# Fitting a helical minibinder to an archaeal SIS domain protein

The starting design was a 74-residue minibinder that laid two helices against its target, a SIS domain-containing protein from a Candidatus Helarchaeota archaeon.

Target sequence, possibly one domain of the protein: MWDIGLELGKLSGEIDNSEYTAARKLFQEIPTVVKQTIVRNESRANHIASWFAKKNSSFYLGRGLNLQTANEGALKMKEIAYIHSESYPAGESKHGPIALVEEDYPVVFVTPKDHTHSRIISNIMEMKARGAAIVAVIEEGDREIEEMGKWKFEIPKGYSEMLSTIPYIVPLQLLAYYTAVRKNLSPDMPRNLAKAVSVL

Starting binder sequence: SLRELIEKVKRIFIFILGNIYADEYIKDYVNNGGHITDDDDEEMKELTPLASELWKVIVEKIKEIAREEEEEES

Backbone model:
Amino acid sequence: MWDIGLELGKLSGEIDNSEYTAARKLFQEIPTVVKQTIVRNESRANHIASWFAKKNSSFYLGRGLNLQTANEGALKMKEIAYIHSESYPAGESKHGPIALVEEDYPVVFVTPKDHTHSRIISNIMEMKARGAAIVAVIEEGDREIEEMGKWKFEIPKGYSEMLSTIPYIVPLQLLAYYTAVRKNLSPDMPRNLAKAVSVL
Amino acid sequence: SLRELIEKVKRIFIFILGNIYADEYIKDYVNNGGHITDDDDEEMKELTPLASELWKVIVEKIKEIAREEEEEES
Repeated sequence: MWDIGLELGKLSGEIDNSEYTAARKLFQEIPTVVKQTIVRNESRANHIASWFAKKNSSFYLGRGLNLQTANEGALKMKEIAYIHSESYPAGESKHGPIALVEEDYPVVFVTPKDHTHSRIISNIMEMKARGAAIVAVIEEGDREIEEMGKWKFEIPKGYSEMLSTIPYIVPLQLLAYYTAVRKNLSPDMPRNLAKAVSVL
Repeated sequence: SLRELIEKVKRIFIFILGNIYADEYIKDYVNNGGHITDDDDEEMKELTPLASELWKVIVEKIKEIAREEEEEES
């Protein structure tokens, strides 16, 4: 026990020093990732928002962590723009909700270029066959998906693996905030909150 | 391994932290007329020490779990 405890203590100390330095560096890079993605996409988000603001509902689709990104985007659109936006795993949109899809119906896809890429393309084609208007969040240079969408958001390449999923939320947040602005809503004061903060 | 577990949990932690930062920053960005400035890092300046402390707690918990598993194998 004494010898085992000593060896674990040594390994634990080496992990602590290296790990905390690496993690802190990653935390400090987050603002740059977000700002670069804003610069790439804010004009498109504002433009798409004028179209999106006329819609009553939408679907947000993704797989794995990208489903969580899609869900956060859909929740923000509901919360501040009051558009009934629901998220689903990309392969499960065919269960019931697909009956809502009609011509020019907004369907948002979160589509990094990974091992699910061919399946995501299949899911996009299914929605297009029903008349959906595709809003695709793609990795820069993904021409295959770019050519399928009515609208796109482009994510810069070159981020480290640990940071690479963060930028995919940025255009969805921009879209929600600009949609709220176009509907003459207060995106920092949702309807369910009193406007008492403004009188303080 | 211990390092592999730490890396998996770190990926999730970074994802969550990035989403929290992005939500606050973009809200302010749109409300302030859409200007990128270096002064806008104040949210991350507040978040970094909290994130660092929380990450230390998470890593210590991971080590505790690993130690308990090795003791139970005896």

The binder's first helix made most of the contacts, running from the target's Glu19 and Met162, past Phe27, to Tyr177. The second lay against target Tyr20, Phe27 and Lys35. All structures and binding changes described here were computed, and none was observed experimentally.

## Candidate 1

Aspartate in place of Ile14, with tyrosine in place of both Ile26 and Lys63, was predicted to lose a great deal of affinity relative to the starting design. Ile14 had rested on target Leu26, Phe27, Met162 and Ile166, Ile26 had sat among target residues including Val170 and Tyr177, and Lys63 had paired with target Asp16. The variant could not be placed reliably. Burying aspartate's charge was a plausible cause, though the three effects could not be separated.

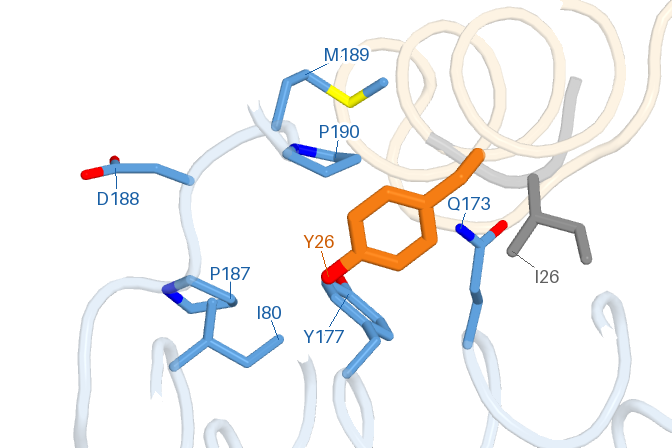
Tyrosine (orange) in place of Ile26 (gray), with target residues in blue, including Gln173, Tyr177 and Met189. These views use one predicted model apiece and draw its polar contacts as dashes; only those that persist from model to model count as bonds in the text.

## Candidate 2

Valine in place of Ile6, leucine in place of Phe13 and glutamine in place of Ala51 drew a computed verdict of strongly detrimental. Val6 touched target Ile15, but positions 13 and 51 both let go of target Phe27. The binder shifted, and its Trp55 lost a hydrogen bond to target Glu19. Uncovering the Phe27 ring may have contributed.

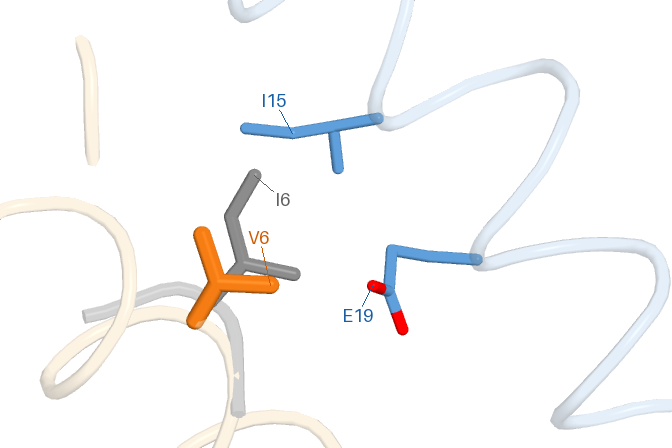
Valine in place of Ile6, with target Ile15 and Glu19.

## Candidate 3

From what the model said, methionine in place of Glu7, threonine in place of Glu60 and tyrosine in place of Lys63 likely had little net effect on binding. The glutamates had sat near like charges, target Glu19 and Asp16, while Lys63 had formed a salt bridge to Asp16. Their replacements leaned on target Met162, Leu8 and Ile15, respectively. Relief of repulsion may have offset the lost bridge. The mutations were not kept.

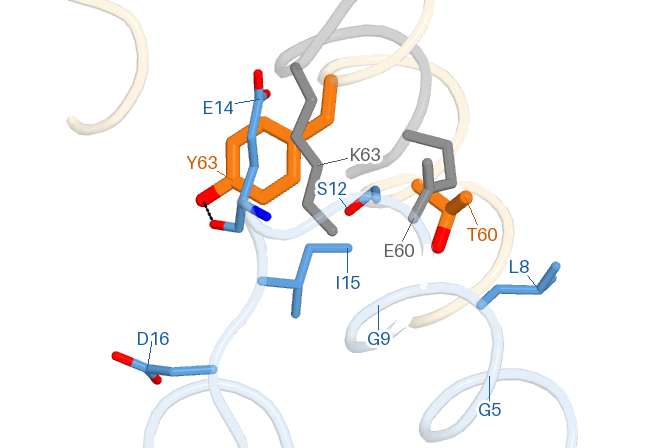
Tyrosine in place of Lys63 and threonine in place of Glu60, with target residues including Leu8, Ile15 and Asp16.

## Candidate 4

According to the structural model, arginine in place of Leu2 left binding essentially unaffected. Neither side chain made lasting contact with the target, which probably explained the indifference. The starting design remained the best design so far.

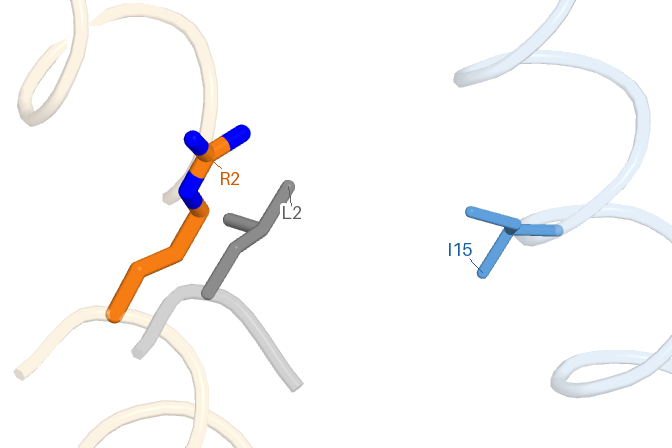
Arginine in place of Leu2, with target Ile15.

## Candidate 5

The variant with alanine in place of Lys27 was predicted to gain affinity. Lysine had lain against target Tyr177 and Asp188 without forming a salt bridge, and alanine kept only the tyrosine contact. A methyl group may have supplied the useful packing without the cost of confining a long, charged chain, and alanine also favors helices. This became the best design so far.

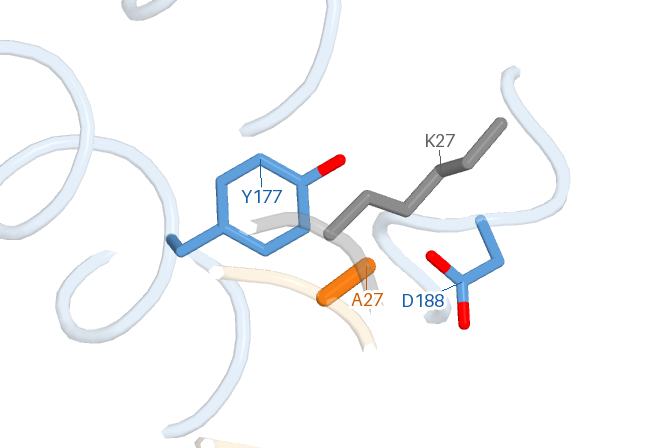
Alanine in place of Lys27, with target Tyr177 and Asp188.

## Candidate 6

For isoleucine in place of Phe13, added to the Ala27 design, the computed verdict was strongly detrimental. Isoleucine still reached target Phe27, but the binder moved and its Leu17 left target Ile30. A branched side chain apparently could not stand in for a flat aromatic ring, consistent with leucine losing this contact in candidate 2.

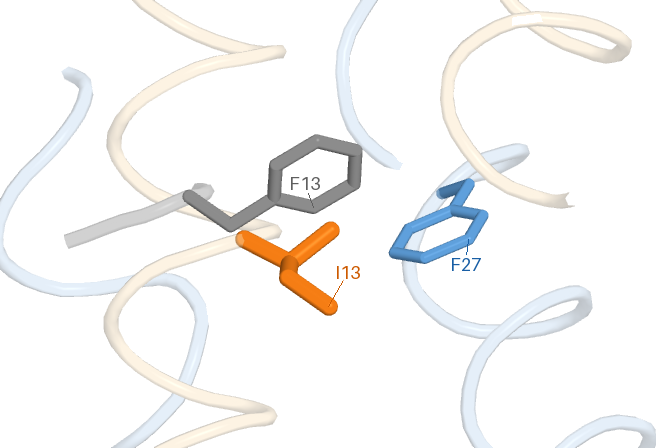
Isoleucine in place of Phe13, with target Phe27.

## Candidate 7

The model suggested that leucine in place of Ala22 likely diminished binding sharply. Alanine had only grazed target Val34, Val170 and Gln173, and with leucine no dependable arrangement of the complex emerged. The space beside the methyl group was probably too tight for leucine.

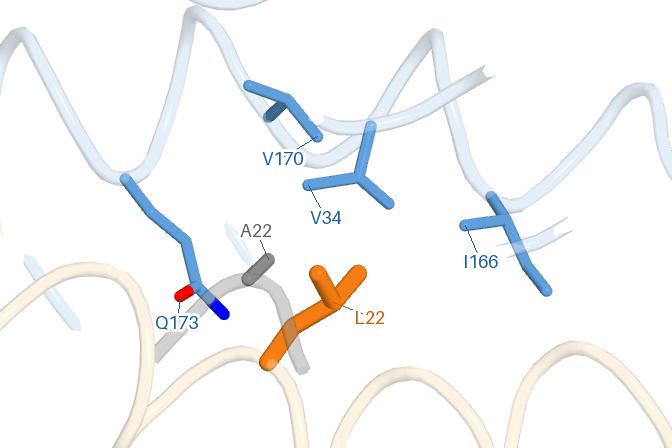
Leucine in place of Ala22, with target Val34, Ile166, Val170 and Gln173.

## Candidate 8

In the structural model, proline in place of Phe15 greatly decreased binding. Phenylalanine had covered target Gln68, Thr69, Glu72 and Ile169, whereas proline merely brushed target Met162, Thr165 and Ile166 from a displaced binder. Proline also lacks the backbone hydrogen that a helix needs for its hydrogen bonds, so lost packing and helix distortion could both have mattered.

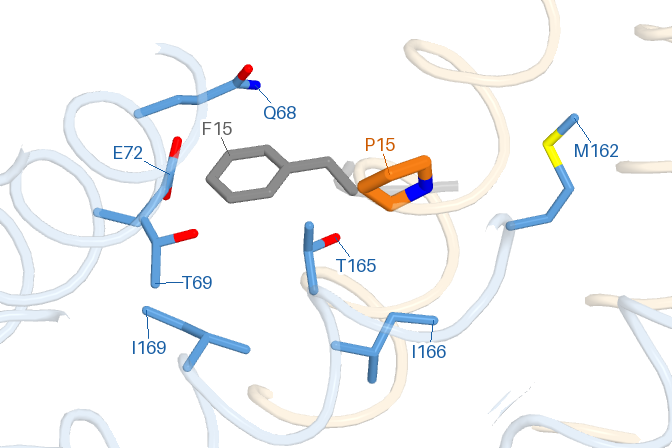
Proline in place of Phe15, with target residues including Gln68, Thr69, Glu72 and Ile169.

## Candidate 9

The variant with glutamine in place of Arg11 was expected to lose much of its affinity. Glutamine kept arginine's contact with target Met162 but, being neutral, could not reproduce its salt bridge to target Glu161. The binder also shifted, suggesting that this charge pair had helped position the first helix.

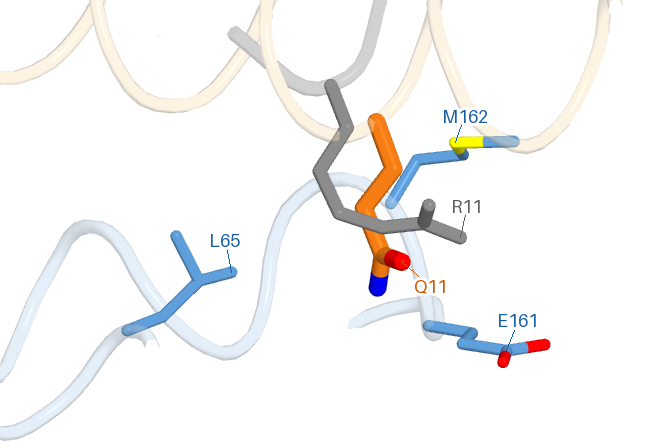
Glutamine in place of Arg11, with target Leu65, Glu161 and Met162.

## Candidate 10

Isoleucine in place of Leu17, histidine in place of Tyr25 and asparagine in place of Val30 were together judged strongly detrimental by the model. Leu17 had met target Phe27 and Ile30, Tyr25 had covered target Pro31, Val34 and Lys35, and Val30 had touched target Tyr177 and Tyr178. No trustworthy placement was found afterward. More polar side chains may have suited these surfaces poorly, but no single mutation could be blamed.

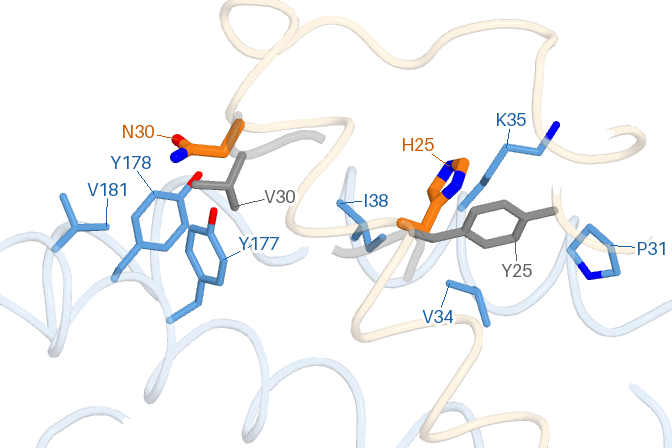
Histidine in place of Tyr25 and asparagine in place of Val30, with target residues including Pro31, Val34, Tyr177 and Tyr178.

## Candidate 11

By the model's account, threonine in place of Ala22 likely weakened binding severely. Threonine made closer contact than alanine, pressing on target Val34 and Val170 and hydrogen bonding to Gln173. Yet the binder moved, pulling its Leu17 off target Ile30 and its Tyr25 off target Pro31. Together with candidate 7, this suggested that extra bulk here unseated the helix, whatever it gained locally.

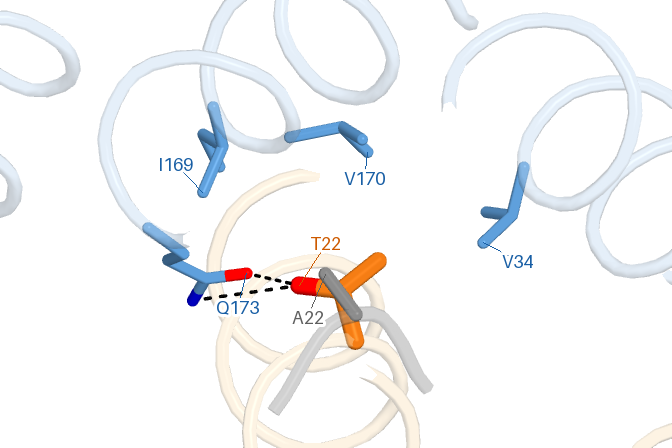
Threonine in place of Ala22, with target Val34, Ile169, Val170 and Gln173.

## Candidate 12

According to the structural model, lysine in place of Trp55 decreased binding by a wide margin. Tryptophan had lain against target Ala23 and Phe27 while donating a hydrogen bond to Glu19. Lysine found no stable partner, and the binder changed position. A flexible, charged chain seemed a poor substitute for a broad ring offering both packing and a polar contact.

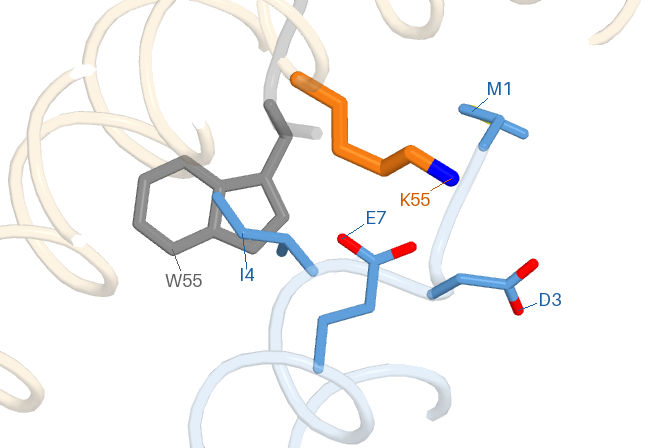
Lysine in place of Trp55, with the old binder laid onto the new pose and target Met1, Asp3, Ile4 and Glu7 drawn.

## Candidate 13

Isoleucine in place of Asn19, alanine in place of Ile26 and isoleucine in place of Thr48 brought a predicted gain in affinity. Position 19 traded a hydrogen bond to target Gln173 for packing against target Glu72. Ala26 gave up target Ile38 but retained Gln173, Leu174 and Tyr177. Ile48 added target Pro31 to threonine's contacts with Phe27 and Gln28.

The binder's Ala22 also settled against target Ile169 and Val170, so the first helix may have seated more closely, although the credit could not be divided. All three mutations joined Ala27 in the best design so far.

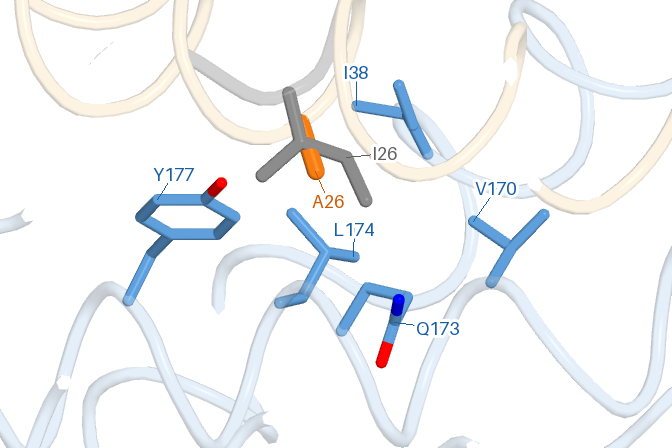
Alanine in place of Ile26, with target Ile38, Val170, Gln173, Leu174 and Tyr177.

## Candidate 14

The computed verdict on arginine in place of Ile14 was strongly detrimental. Arginine still reached target Leu26 and Met162 but lost Phe27, and the binder's Glu7 and Arg11 came away from target Met162. This greasy patch probably accommodated charge poorly, a reading that also fitted the aspartate in candidate 1.

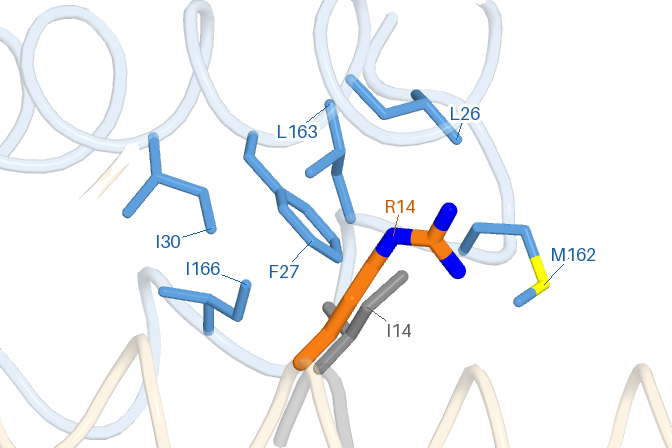
Arginine in place of Ile14, with target residues including Leu26, Phe27 and Met162.

## Candidate 15

From what the model said, leucine in place of Ile20, arginine in place of Ala27 and valine in place of Met44 likely diminished binding. Leu20 made firmer contact with target Leu193. Arg27 kept target Tyr177, reached Met189 and Arg191, and hydrogen bonded to the backbone of Met189 and Pro190. Val44, however, lost methionine's contact with target Ala194. That loss, or the return of a long positive side chain at position 27, may have outweighed the additions, but the contacts did not settle the cause.

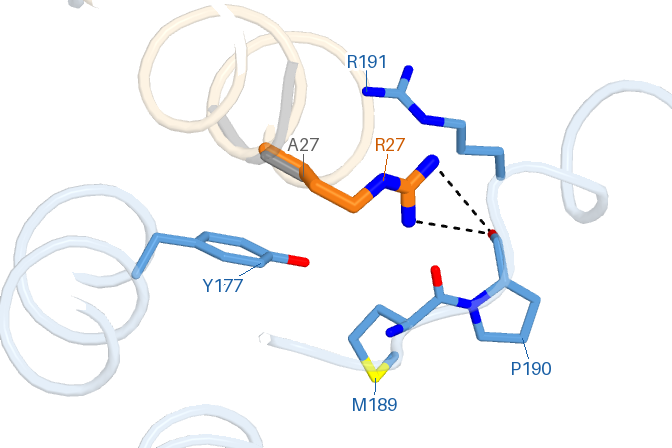
Arginine in place of Ala27, with target Tyr177, Met189, Pro190 and Arg191.

## The resulting design and its lessons

The best design overall was candidate 13, with isoleucine in place of Asn19 and Thr48, and alanine in place of Ile26 and Lys27. It was predicted to bind better than the starting design, and its interface was modelled with confidence.

Final binder sequence: SLRELIEKVKRIFIFILGIIYADEYAADYVNNGGHITDDDDEEMKELIPLASELWKVIVEKIKEIAREEEEEES

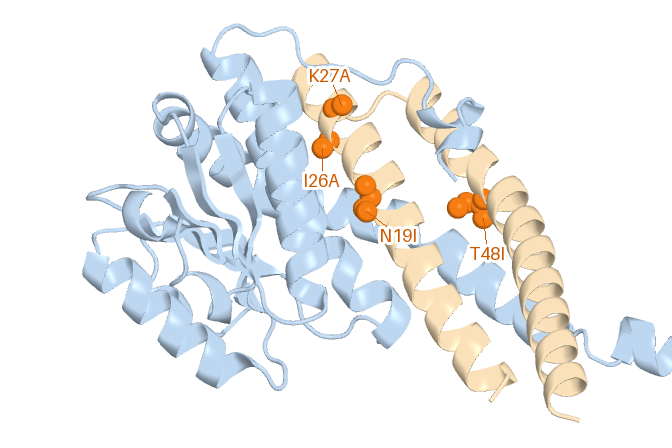
The whole final complex, with the target pale blue, the binder pale orange and the side chains that differ from the start as orange spheres.

The predictions favored a binder that surrounded target Phe27 with hydrophobic side chains: an aromatic ring at binder position 13, an uncharged aliphatic residue at 14 and tryptophan at 55. They also favored keeping the binder's Phe15 against the neighboring target helices and its Arg11 paired with target Glu161. Binder Leu17, Tyr25 and Val30 extended the packing, though they were tested only together.

Near target Val170 and Tyr177, the predictions preferred small side chains, with alanine at binder positions 22 and 27. Alanine at 26 and isoleucines at 19 and 48 were favored as a set. The changes to avoid were charge at 14, proline at 15, extra bulk at 22, loss of the positive charge at 11 and removal of the rings at 13 and 55.